# Nanobody substitutions at the surface of a FIST domain-containing protein

The target, a FIST domain-containing protein from Pseudomonadota (possibly a single domain of it), had the sequence: MLHTTLISPHPETPTFLLTCTHTLQRTVIDPIHPAAVQDALGSQHLDLILLTAATELTLAAAEILHHRTGAPVLASNTLNETALPVARYLTDGEVVGLGPLAQTIYIPEGDIMCYALGSEGLLFTGPLFAGGATKHKANRTAIAKLGILPPDTTTHGGSTQGLPLGPLLEK

The starting nanobody was: QVQLAESGGGLVQPGGSLRLSCSASGGFSDFLEVGWYRQAPGKQRELVASIILVSDPITNYADSVKGRFTISRDNVEKRVYLEMNNLKPEDTAVYYCNAYRKGREYWGQGTQVTVSS

A model of the two together, with the target as the first chain:
Amino acid sequence: MLHTTLISPHPETPTFLLTCTHTLQRTVIDPIHPAAVQDALGSQHLDLILLTAATELTLAAAEILHHRTGAPVLASNTLNETALPVARYLTDGEVVGLGPLAQTIYIPEGDIMCYALGSEGLLFTGPLFAGGATKHKANRTAIAKLGILPPDTTTHGGSTQGLPLGPLLEK
Amino acid sequence: QVQLAESGGGLVQPGGSLRLSCSASGGFSDFLEVGWYRQAPGKQRELVASIILVSDPITNYADSVKGRFTISRDNVEKRVYLEMNNLKPEDTAVYYCNAYRKGREYWGQGTQVTVSS
């Protein structure tokens, strides 16, 4: 079971801290306030940093948080940033262990890496649905790729915190 | 080597205000984050406030200081400030400036803030 905590709200890349209740593995998705993540962790270990999107903010926070915690950063292989020491570049359809397994789903429109945890009914989409779900033809790939997931999948990201996936895709 | 210098500490009555200042030799142009930490006698150092120095900066505050303290960046003087309002005896501590630049962290020597009747 994966415990999910919102650390830093944000319209595009809210920060989530994930704790596997069995293994106690801790993963942060889209850090934007490294100090806020550290405060939430206290003395607990951070095992992994995941990015859904490479923005000025997520890149800066990931670099700082990696420096302070040693936690490896995983990000899309489309990232060209050289200052951030990415431990593993991710492609579409890969598997990442958060305790539970996450499958990567890459959306080229917007250069977004989503993380789907099928056993938990969770999906992390970063900025994909930011500003509402009505942004344009360019999201046809998201409909095709995410539409195979259960429509009651709990979706977390910008403008979509804790929303079911089905309605997000119907627009 | 980058050196951080704090100033603006002192003795103030409860309900009073202080503004702390942090400067870096050479300014903050290549820094990604500046933060204020504090340490009271017998306690662990704790985060007070931080600012991420991207194009559209964002801030973070400890719950104990939200609404009373404001972190800001001065583009002209190349300083980072901590505006502390409605100070309480519990805010008594040594306040440290911390900053991150290119894989390195820097700490100032600290400035004493004492809130006492």

The site comprised target residues I32 to D39 and a helical stretch from E56 to R68. The nanobody's CDR1 lay against target A60 and I64, CDR2 reached from target I32 and H33 to E56 and L57, and CDR3 met target E63, H67 and R68. All structures and outcomes described here were computed, not measured, and real binding may differ.

Each round made substitutions in the baseline, the best design up to that point. Substitutions always refer to the binder, and target residues are identified as such.

## CDR1 and the target helix

Round 1 combined L32V/I52L. Binder L32 had rested on target A60 and I64, and binder I52 on target P34 and L57. Predicted binding was much weaker. The variant could not be placed reliably on the target, so no contacts were available to explain the loss.

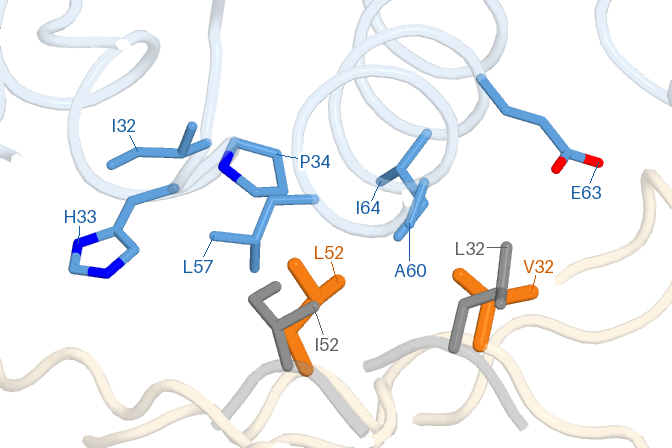
L32V/I52L near target P34, L57, A60 and I64, with old side chains in gray, new ones in orange and target residues in blue. Dashes in these pictures mark polar contacts in a single prediction; the text counts only contacts that most of the models share.

In round 2, L32V/T59L shortened the same leucine and replaced a CDR2 threonine that grazed target H33. Predicted binding again fell sharply, and the binding position was uncertain. Suspicion fell on the shared L32V, although it was never tested alone.

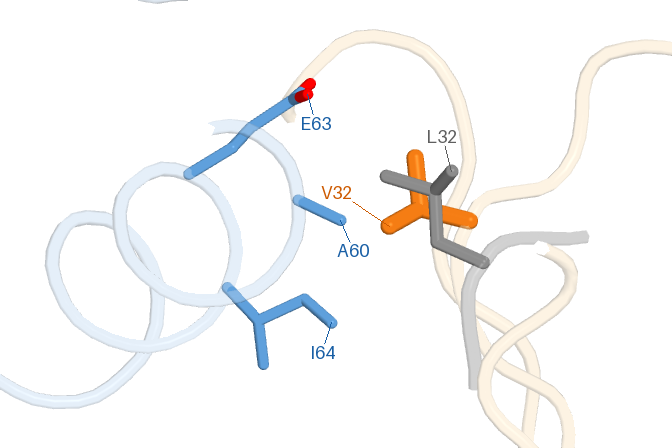
L32V beside target A60, E63 and I64.

Round 3 introduced L32E, putting a carboxylate where leucine had met target A60 and I64. The variant was predicted to bind much more weakly, and the starting design remained the baseline. No dependable complex emerged. In this sequence background, trading nonpolar contact for a negative charge near target E63 may have been costly.

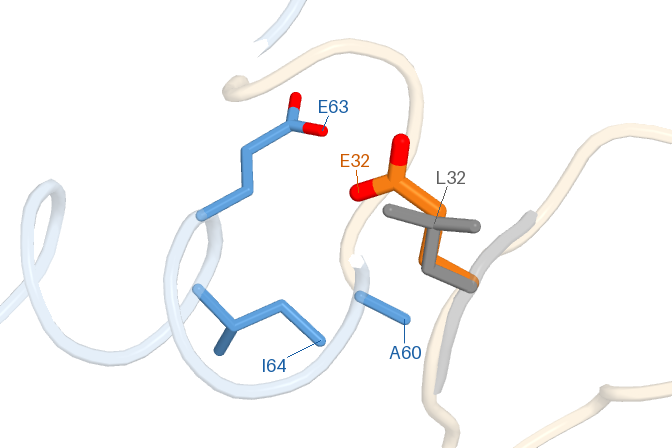
L32E, superimposed on the earlier design's pose, with target A60, E63 and I64.

## CDR3, CDR2 and the two ends of the helix

Round 4 altered CDR3 with G103R/E105D. The glycine backbone had hydrogen-bonded to target H67, while the glutamate lay against target H67 and R68 and formed a salt bridge with the latter. Predicted binding was stronger, and both substitutions entered the baseline. Binder R103 kept the backbone bond, and the shorter D105 kept the salt bridge without the packing. A positive charge near target E63 may have helped, but neither substitution was isolated.

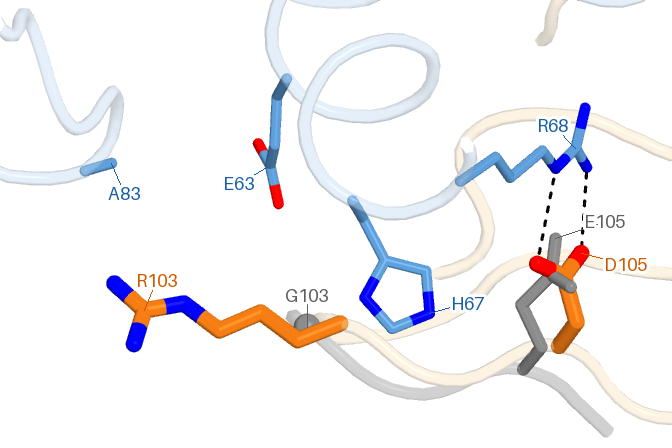
G103R/E105D with target E63, H67, R68 and A83.

S55R/D105S followed in round 5. Binder S55 had hydrogen-bonded to target E56 through backbone and side chain, and binder D105 had paired with target R68. The result was far weaker predicted binding, with no reliable placement. Serine cannot form a salt bridge and arginine is much bulkier than the serine it replaced, so either end of the interface could have suffered.

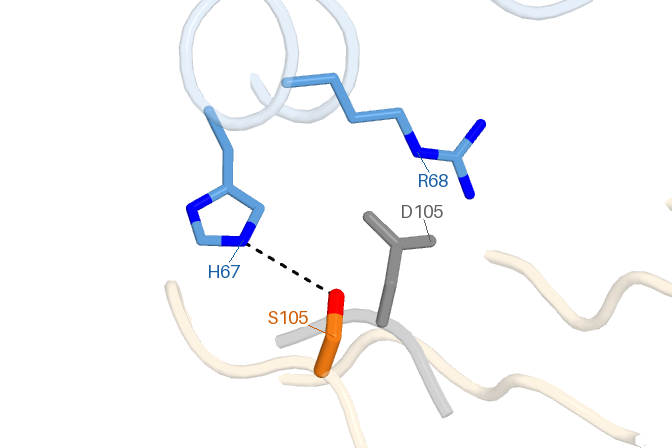
D105S beside target H67 and R68.

In round 6, V54I enlarged a CDR2 side chain that sat against target E56 and L57. Predicted binding weakened. Isoleucine touched the same residues, so the contacts left the difference unexplained.

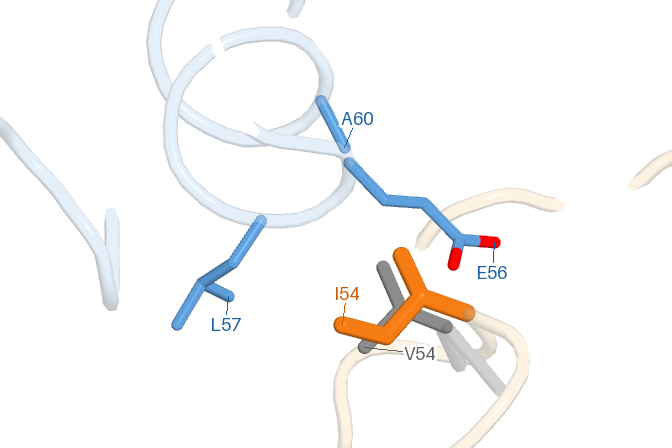
V54I with target E56, L57 and A60.

Round 7 tested S55R/R104Y, changing the serine bonded to target E56 and an arginine that only brushed target H67. Binding was predicted to be much weaker. Binder Y104 remained peripheral, while R55 retained the backbone bond but lost the side-chain bond and formed no salt bridge in its place. This suggested that a small, well-placed hydroxyl suited target E56 better than a long cationic chain, though R104Y may have contributed.

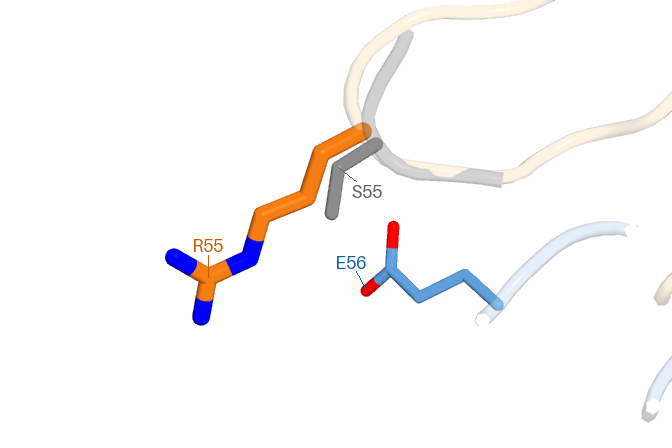
S55R beside target E56.

The substitutions of round 8 were L32W/N98L. The leucine had covered target A60 and I64, and the CDR3 asparagine had hydrogen-bonded to target R68. Predicted binding was weaker, leaving the round 4 baseline in place. Tryptophan extended its reach to target E56 and L57, and framework contacts appeared at target A36 and D39. However, binder L98 scarcely reached target R68, and binder V54 and S55 lost their hold on target E56. The large ring may have displaced CDR2, an effect inseparable here from that of N98L.

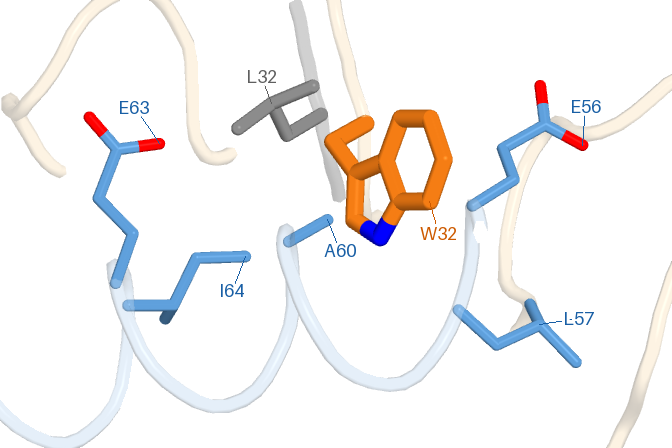
L32W among target E56, L57, A60, E63 and I64.

## CDR2 around target H33

Round 9 made the single substitution T59S, at a threonine whose backbone hydrogen-bonded to target H33 in the current baseline. Predicted binding strengthened, and the serine was carried forward. It made only marginal contact with target H33, so the contacts did not account for the gain. Removing the branching methyl group may have eased the local conformation of CDR2.

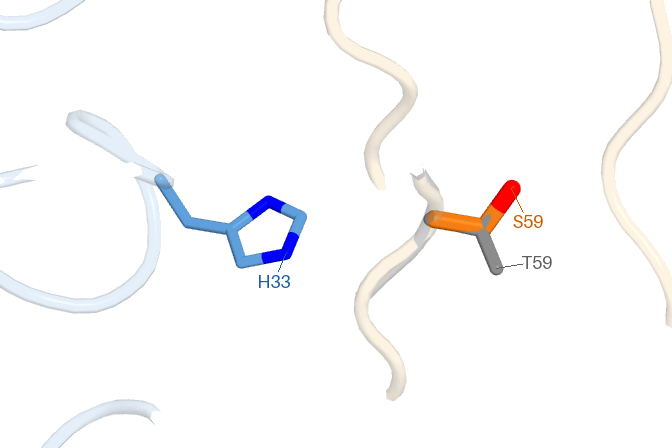
T59S next to target H33.

In round 10, S50E replaced a serine lying just within reach of target H33 and A35. The variant had weaker predicted binding. Glutamate pressed against both residues and hydrogen-bonded to the backbone of target A35 and A36, while binder I52 shifted from target A60 and A61 toward P34. That rearrangement, or the cost of partly burying a charge, plausibly outweighed the new bonds.

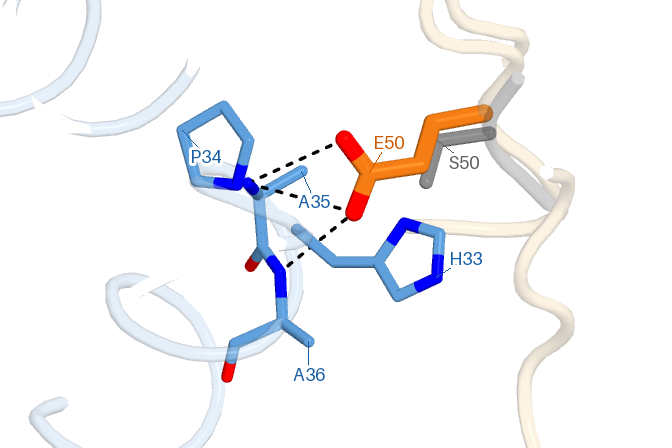
S50E with target H33, P34, A35 and A36.

## Binder Y100 and I58

Round 11 paired S59Q/Y100F. The serine had skimmed target H33, and the CDR3 tyrosine had lain on target I64 and H67 while hydrogen-bonding to target E63. Predicted binding dropped steeply. Binder Q59 made a backbone bond to target H33, whereas F100 kept the ring contacts but lacked the hydroxyl for target E63. Binder L32 also moved from target A60 to E63. The missing hydroxyl was a plausible cause, although S59Q could not be excluded.

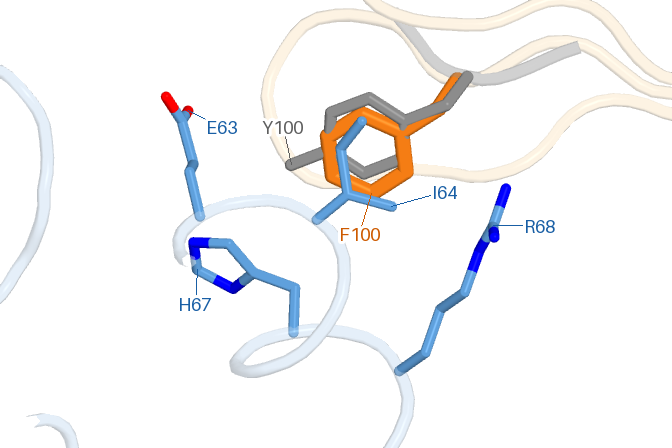
Y100F with target E63, I64, H67 and R68.

Round 12 applied I58Y/R104Q to a CDR2 isoleucine nestled among target I32, H33 and L57 and to the arginine at the fringe of target H67. Much weaker binding was predicted. Tyrosine preserved the isoleucine's contacts, added target H10 and hydrogen-bonded to the backbone of target P9, while binder Q104 stayed marginal. The contacts offered no clear explanation; a poorly fitting ring and the loss of the arginine were both possible.

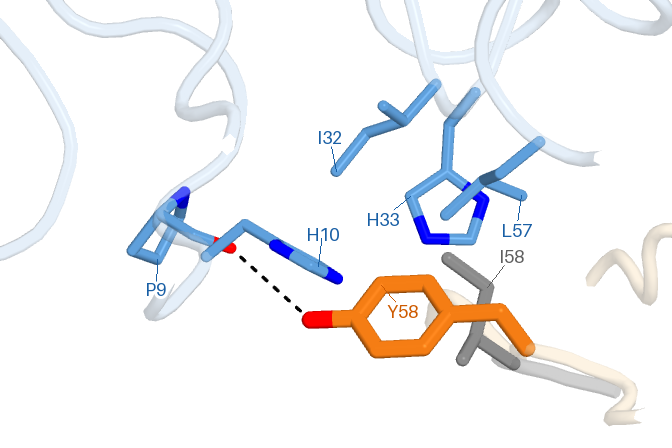
I58Y among target P9, H10, I32, H33 and L57.

In round 13, Y100F/R104D removed the hydroxyl bonded to target E63 and reversed the charge of the residue grazing target H67. Predicted binding was far weaker. Binder F100 again kept its packing without the hydrogen bond, D104 made no lasting contact, and R103 exchanged its backbone bond to target H67 for packing. The repetition pointed toward the tyrosine hydroxyl, but every replacement of binder R104 had also accompanied a large loss.

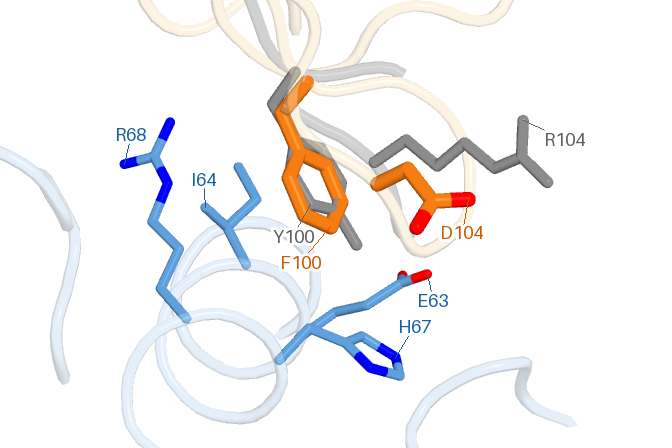
Y100F/R104D with target E63, I64, H67 and R68.

Round 14 tested I58H alone, at the position touching target I32, H33 and L57. Predicted binding declined, and the round 9 baseline stood. Of those target residues, histidine held only L57, suggesting that a flat, polar ring fitted this recess less well than a branched aliphatic chain.

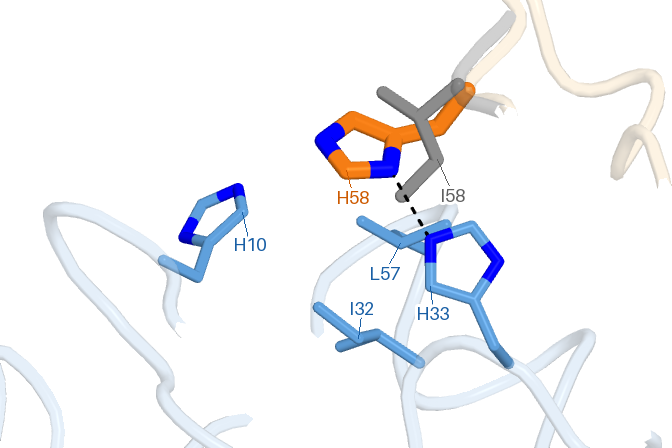
I58H with target H10, I32, H33 and L57.

## CDR1 and CDR2 around target L57

Round 15 combined L32E/I52L. In the baseline, binder L32 contacted target A60 and I64, and binder I52 contacted target L57, A60 and A61. Predicted binding was stronger, and the pair joined the baseline. Binder E32 sat near the like-charged target E63, and binder L52 only lightly touched target I32, P34, L57 and I64, neither of which explained the gain. The benefit may have been indirect, since binder Y100 gained packing on target R68 and binder R103 on target H67. Both substitutions had appeared in much poorer variants of the starting design, so their effect probably depended on each other or on the changes retained since.

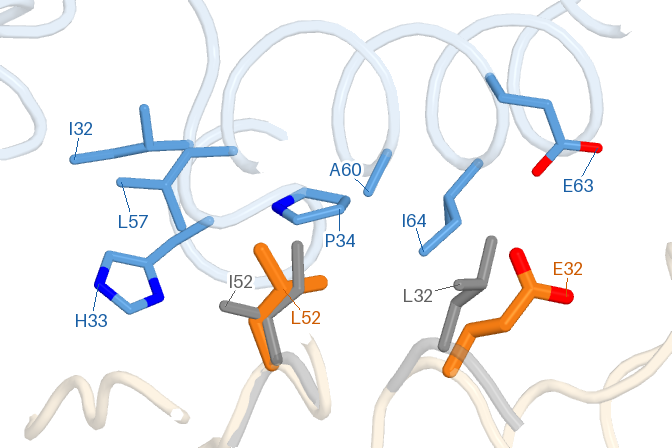
L32E/I52L with target I32, P34, L57, A60, E63 and I64.

In round 16, I58W put tryptophan where isoleucine met target I32, H33 and L57. Predicted binding became much weaker, and the substitution was discarded. The new residue reached target H10 and P11 and hydrogen-bonded to target H33 and the P9 backbone, but lost target I32. As with tyrosine and histidine, the ring's shape probably suited the recess poorly.

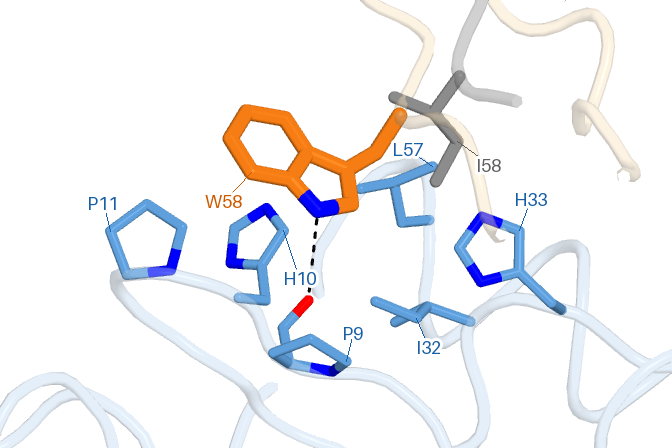
I58W among target P9, H10, P11, I32, H33 and L57.

## The interface as a whole

The best design came from round 15, carried L32E/I52L/T59S/G103R/E105D, and was predicted to bind much more strongly than the starting nanobody. Its sequence was: QVQLAESGGGLVQPGGSLRLSCSASGGFSDFEEVGWYRQAPGKQRELVASILLVSDPISNYADSVKGRFTISRDNVEKRVYLEMNNLKPEDTAVYYCNAYRKRRDYWGQGTQVTVSS

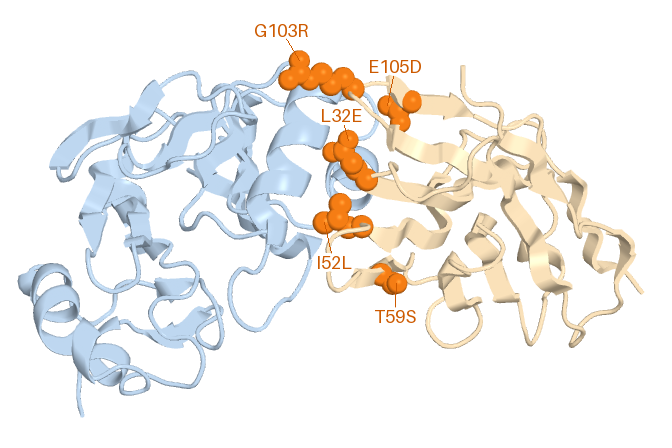
The final complex, with the target in pale blue, the binder in pale orange and side chains that differ from the start as orange spheres.

In this confidently modelled complex, CDR2 and CDR3 carried much of the interface. In CDR2, the predictions favored compact side chains: isoleucine at 58 against target I32, H33 and L57, valine at 54 against target E56 and L57, serine at 55 bonded to target E56, and serine at 59. Framework L47 supported them at target A35 and D39, and framework N60 at target H33.

At the other end of the helix, the predictions favored complementary charges. Binder E33 and D105 formed salt bridges with target R68, and binder R103 paired with target E63 while contacting H67. Tyrosine remained the preferred choice at binder position 100, resting on target I64 and R68, although its earlier bond to target E63 was absent. Binder E32 and L52 were favored only together, in the later background.

The predictions argued against rings at binder position 58, isoleucine at 54 and glutamate at 50. Less certainly, because the changes came in pairs, they disfavored valine or tryptophan at 32, serine at 105 and replacement of binder S55, N98, Y100 or R104. Larger side chains that added contacts repeatedly accompanied weaker predicted binding, so fit appeared to matter more at this site than reach.